# Fitting a nanobody to a bacterial DUF433 protein

A surface that mixes hydrophobic side chains with charged ones poses a double problem: a binder has to cover the greasy parts without burying polar groups that then lack a partner. The site on this bacterial DUF433 domain-containing protein was of that kind, with isoleucine, leucine and phenylalanine set among glutamate and lysine.

Target sequence: MGATTVKHIKHPYVSFSPKISRGAPVITGTRVRVTDVAIEYDRLGFSPDQIVEAHPHLTLEAVHDALSYYYENRVSLDQKIRKEKDFIKKLSSKSTSFLKKALG

Starting nanobody (VHH): QVQLVESGGGVVQPGRSLRLSCAASGFTGITYFMGWYRQAPGKQRELVASIYLSYDVISYADSVKGRFTISRDNSKNTMYLQMNSLKPEDTAVYYCATDSVLRRKVYEYWGQGTQVTVSS

All structures and outcomes here were computed, not measured. Numbering runs sequentially along each chain and follows no antibody scheme. Target residues are labelled as such, and all others belong to the nanobody, whose binding loops are CDR1, CDR2 and CDR3. Each round altered the working design, meaning the best so far, and was compared with it.

## CDR2 and CDR3 on separate patches

Round 1 evaluated Y52K+L102I, which hurt predicted binding. Y52 in CDR2 had lain against target I88 and F98, and L102 in CDR3 against target E53. The variant could not be placed reliably, so its contacts were unknown. A charged lysine plausibly suited the hydrophobic neighbours poorly, but the two changes could not be separated.

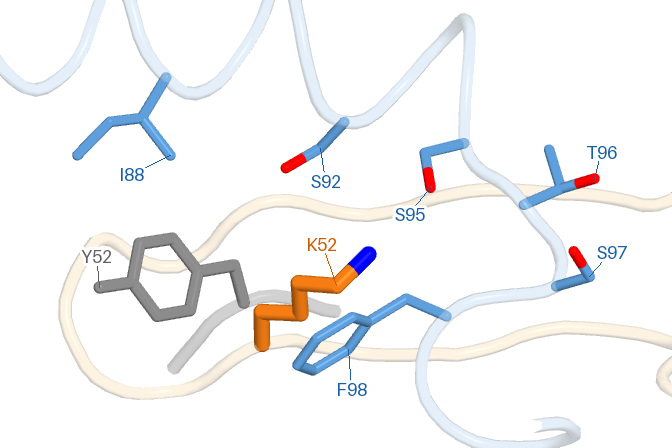
Y52K is shown with the old side chain in gray, the new one in orange, and target residues including I88 and F98 in blue. The close-ups each come from a single predicted structure, whose polar contacts are dashed; a bond that most other predictions lack is treated as absent in the text.

Round 2 gave the Y52A+V101I variant, which was modelled to bind worse. Alanine removed the ring that had met target I88 and F98, while V101 in CDR3 had only grazed target A54 and H55. No dependable complex emerged, leaving the lost ring a likely but unproven cause.

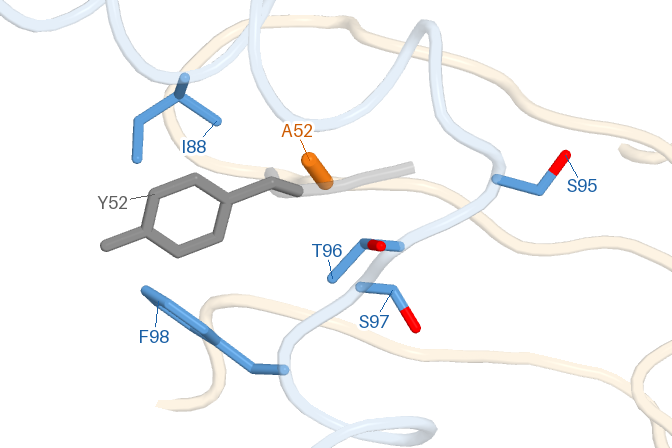
Y52A is shown near target I88, S95 and F98.

With Y55F+R103M applied in round 3, predicted binding was reduced. Y55 in CDR2 had nestled among target I39, I81, E84, K85 and I88, hydrogen bonding to target R33 and E84. R103 in CDR3 had formed a salt bridge with target E53. The variant had no trustworthy placement, and losing either the hydroxyl or the charge could have been responsible.

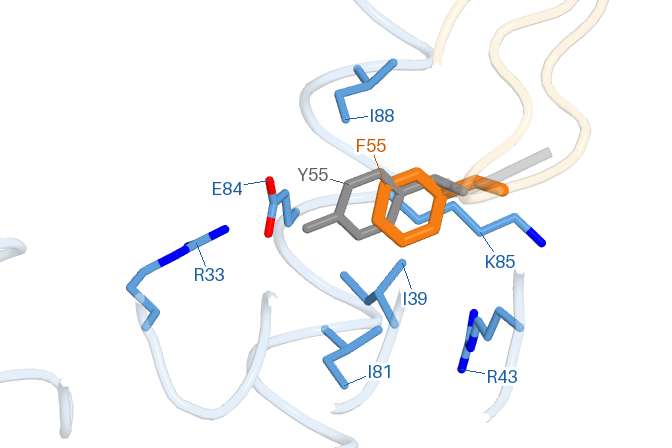
Y55F is shown among target R33, I39, I81, E84 and I88.

In the Y55W variant of round 4, computed recognition of the target was poorer than in the working design. Its binding geometry was uncertain, but this single change suggested that a larger ring could not replace tyrosine's shape and hydroxyl. The starting sequence remained the working design.

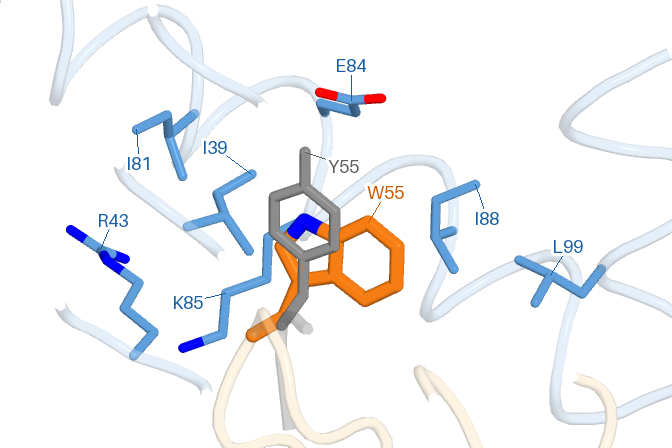
Y55W is shown among target I39, I81, E84, K85 and I88.

## The hydrophobic patches facing CDR1 and CDR2

The F33H variant of round 5 was expected to bind far more tightly than the working design. F33 in CDR1 had merely brushed target S95, whereas H33 rested on target F98. The framework joined in: Y37 hydrogen bonded to target S97, and both Y37 and L47 met target F98. The smaller, more polar ring may have let this target loop settle against the nanobody. F33H was carried forward.

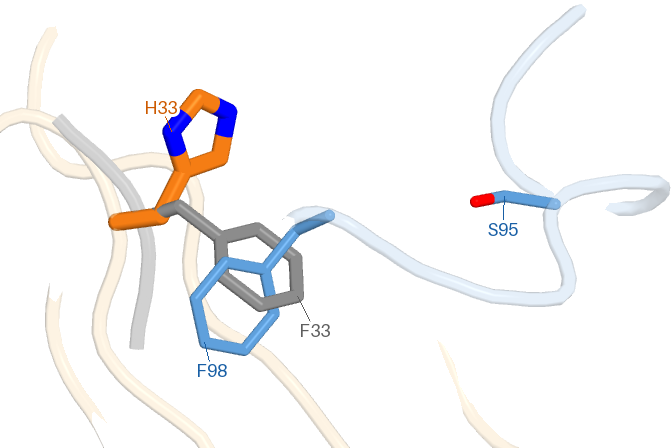
F33H is shown beside target S95 and F98.

For I30Y+A97Y in round 6, the prediction was much weaker binding. I30 in CDR1 had fitted against target E40, F46, I51 and A54, and A97 in CDR3 had lightly touched target F98 and L99. Either tyrosine might have crowded its surroundings, though no credible complex was available to show it.

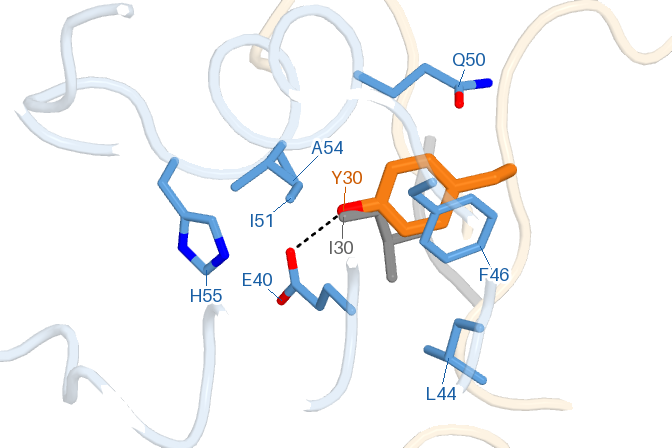
I30Y is shown among target E40, F46, I51 and A54.

Round 7 evaluated V57W, which badly hurt predicted binding. V57 in CDR2 had sat against target K85, I88 and K89, along one face of a helix. The variant found no reliable orientation, perhaps because the indole was too bulky for a space that suited valine.

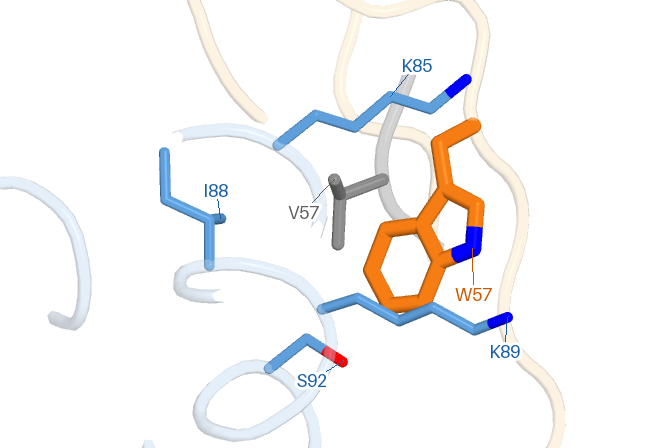
V57W is shown beside target K85, I88, K89 and S92.

## CDR3 and the target loops

Round 8 gave V101Y+E108V, which was modelled to bind better. Y101 pressed against target A54 and H55, which valine had scarcely reached. V108, also in CDR3, kept glutamate's contact with target L99 without bringing a charge to that hydrophobic side chain. Either could have helped, and the gain came despite lost contacts from L47, S59 and R104 to target F98, S92 and H57, respectively. Both changes were kept.

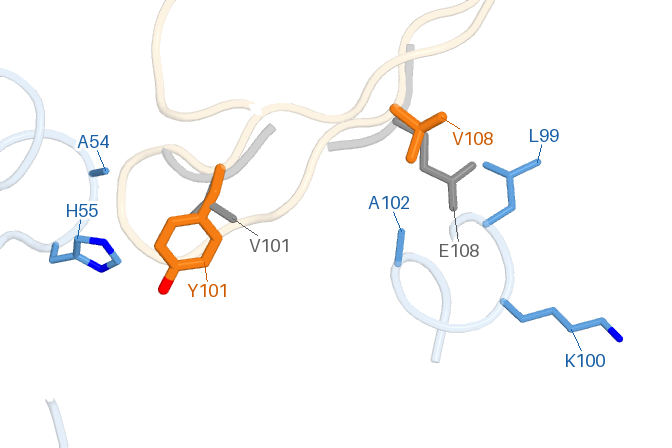
V101Y+E108V is shown with target A54, H55 and L99.

## Polar and hydrophobic contacts of CDR1 and CDR2

With I30V+Y55Q applied in round 9, predicted binding was greatly reduced. Valine shortened the side chain that had met target E40, F46, I51 and A54. Glutamine could still hydrogen bond, but lacked the ring that had lain among target I39, I81 and I88. Poorer packing at either site was plausible, although the variant's placement was unresolved.

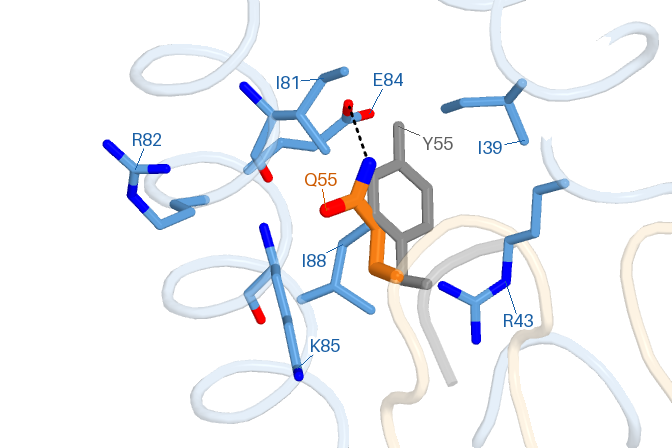
Y55Q is shown among target I39, I81, E84, K85 and I88.

In the G29N+H33V variant of round 10, computed recognition was far poorer than in the working design. N29 in CDR1 skimmed target F46, as glycine had, and also target E53. V33 met target L99 and A102 instead of target F98, and Y37 lost its hold on target S97 and F98. New contacts, including Y52 with target F98, did not compensate. The loop arrangement associated with H33 therefore seemed important, though replacing a flexible glycine may also have cost something.

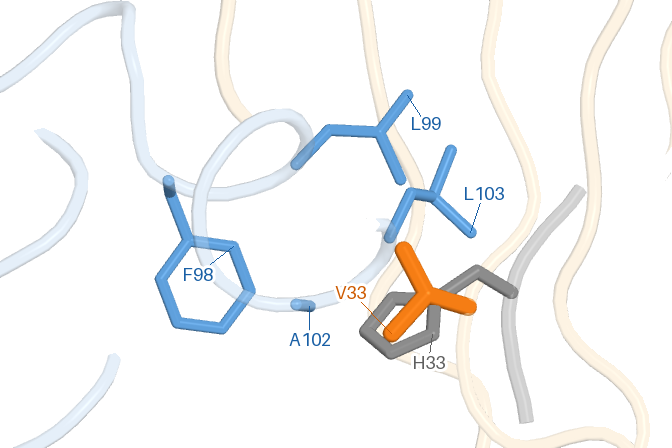
H33V is shown near target F98, L99, A102 and L103.

The Y32F variant of round 11 was expected to bind far less tightly. Y32 in CDR1 had hydrogen bonded to target E40 and lain against target E40 and L44, whereas F32 held no steady contact. The nanobody shifted, and Y37 again let go of target S97 and F98. Since only a hydroxyl had been removed, its bond to the carboxylate probably helped position the whole interface.

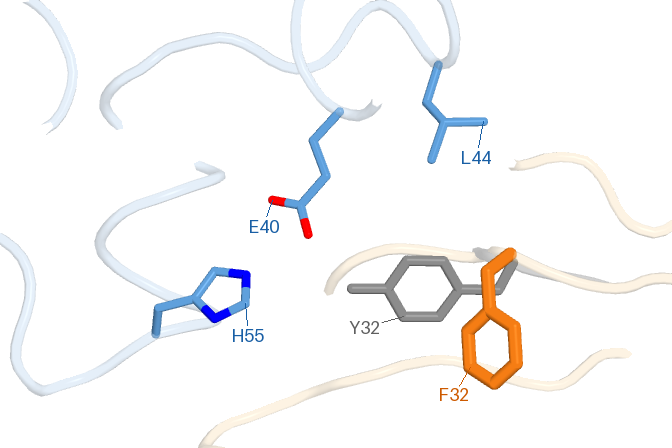
Y32F is shown beside target E40, L44 and H55.

## Around target E53 and A54, and the CDR2 face

For L102F+R104G in round 12, the prediction was improved binding. F102 covered target A54 as well as target E53, leucine's partner. In the same loop, G104 gave up arginine's backbone hydrogen bond to target A54 and its contact with target P56. R103 lost its salt bridge to target E53 but still bonded to that residue's backbone. The broader ring, glycine's flexibility, or both may have outweighed the losses. Both changes were carried forward.

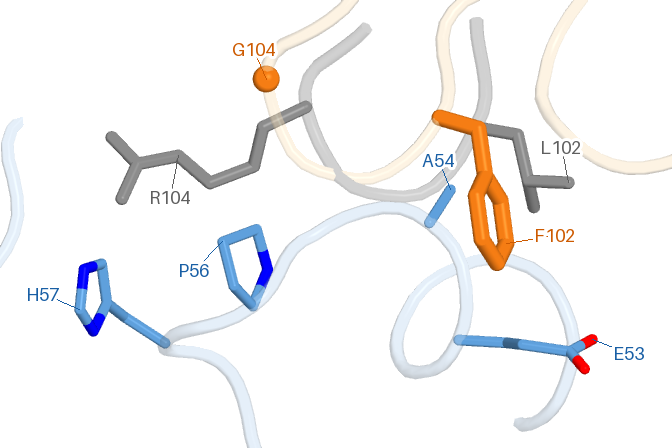
L102F+R104G is shown with target E53, A54, P56 and H57.

Round 13 evaluated S54P+F102S, which severely hurt predicted binding. P54 in CDR2 met target I39 more fully than serine had, but S102 hardly reached target E53 and A54. Y32 also parted from target L44, and V57 from target K85. The missing ring and proline's constraint on the backbone were both reasonable suspects.

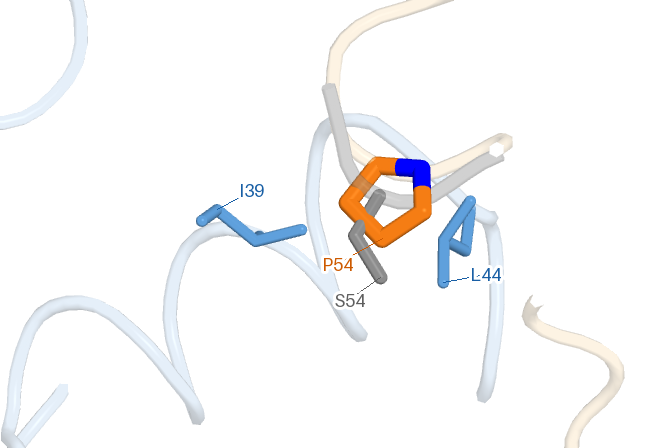
S54P is shown beside target I39 and L44.

Round 14 gave T31Q+Y101H, which was modelled to bind about the same. Q31 in CDR1, like threonine, only brushed target L44 and F46. H101 kept just a light touch on target A54, so tyrosine's closer packing appeared dispensable, at least in this pairing. The working design stayed as it was.

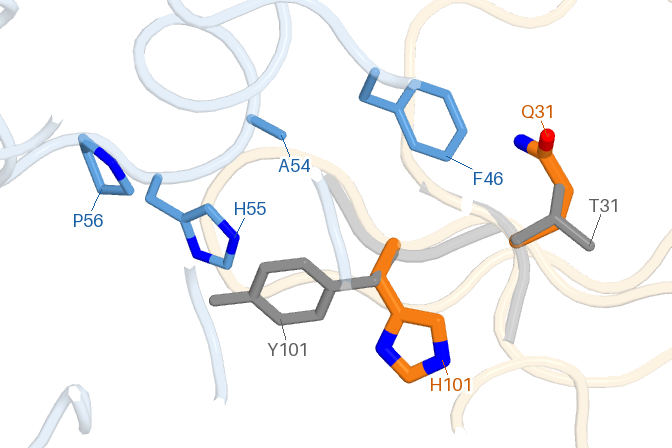
T31Q+Y101H is shown with target F46, A54, H55 and P56.

With Y52L+S54T applied in round 15, predicted binding was reduced. L52 still lay against target I88, as tyrosine had, and T54 made firmer contact with target I39 than serine. The contacts did not explain the decline.

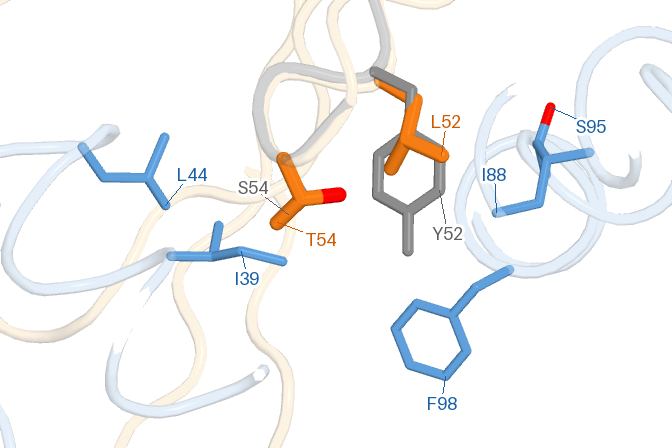
Y52L+S54T is shown with target I39, L44, I88 and F98.

In the Y101V+F102V variant of round 16, computed recognition was poorer than in the working design. The two rings had covered target E53, A54 and H55, while the valines only grazed the first two. Backbone hydrogen bonds formed from R103 to target E53 and from G104 to target A54, but apparently could not make up for the lost coverage.

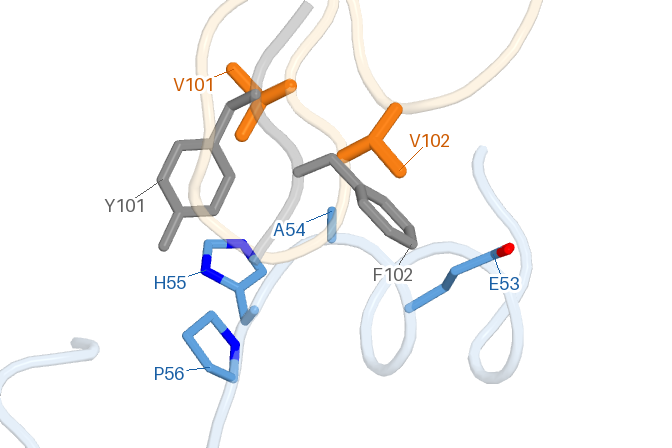
Y101V+F102V is shown with target E53, A54, H55 and P56.

## CDR1 at target E40

The I30R+Y32I variant of round 17 was expected to bind far less tightly. Arginine put a long, charged side chain where isoleucine had met target E40, F46 and A54, and I32 lacked the hydroxyl that had bonded to target E40. No convincing complex was obtained. Given round 11, losing Y32 might alone have been enough.

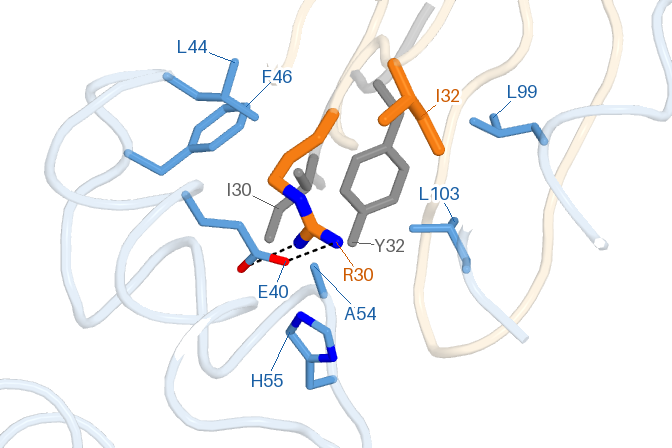
I30R+Y32I is shown with target E40, L44, F46 and A54.

## The interface as a whole

The best design carried F33H+V101Y+L102F+R104G+E108V and was predicted to bind far better than the start, with a confidently modelled interface.

Final sequence: QVQLVESGGGVVQPGRSLRLSCAASGFTGITYHMGWYRQAPGKQRELVASIYLSYDVISYADSVKGRFTISRDNSKNTMYLQMNSLKPEDTAVYYCATDSYFRGKVYVYWGQGTQVTVSS

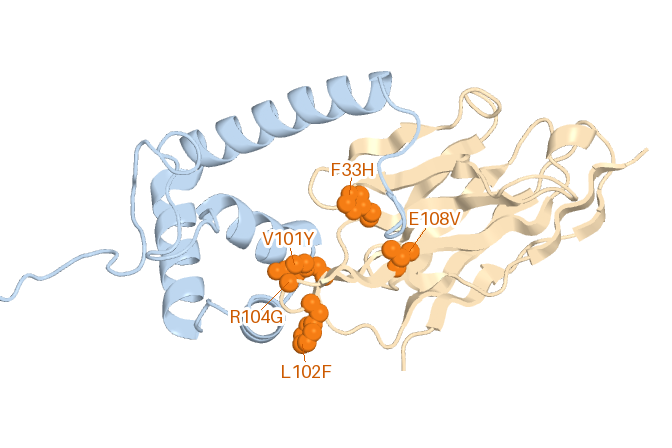
The whole complex is shown with the target in pale blue, the nanobody in pale orange, and side chains that differ from the start as orange spheres.

The predictions favored four side chains most clearly, each tested by a single change. Y32 supplied a hydroxyl for target E40, and H33 set a small polar ring against target F98. Y55 combined a ring among target I39, I81 and I88 with a hydrogen bond to target E84. V57 offered a compact hydrophobic surface to target K85, I88 and K89.

Paired changes gave less certain support to I30 against target F46, Y52 against target I88, and an uncharged V108. Over target E53, A54 and H55, the predictions favored rings at binder positions 101 and 102, with histidine tolerated at 101 and F102 accompanied by G104. The salt bridge from R103 was not essential.

The predictions argued against removing the Y32 hydroxyl, placing tryptophan at 55 or 57, or shrinking both CDR3 rings. More tentatively, they disfavored charges at 30 and 52 and proline at 54. Overall, they favored a binder whose side chains matched the hydrophobic patches in size and whose tyrosine hydroxyls paired with the neighbouring target glutamates.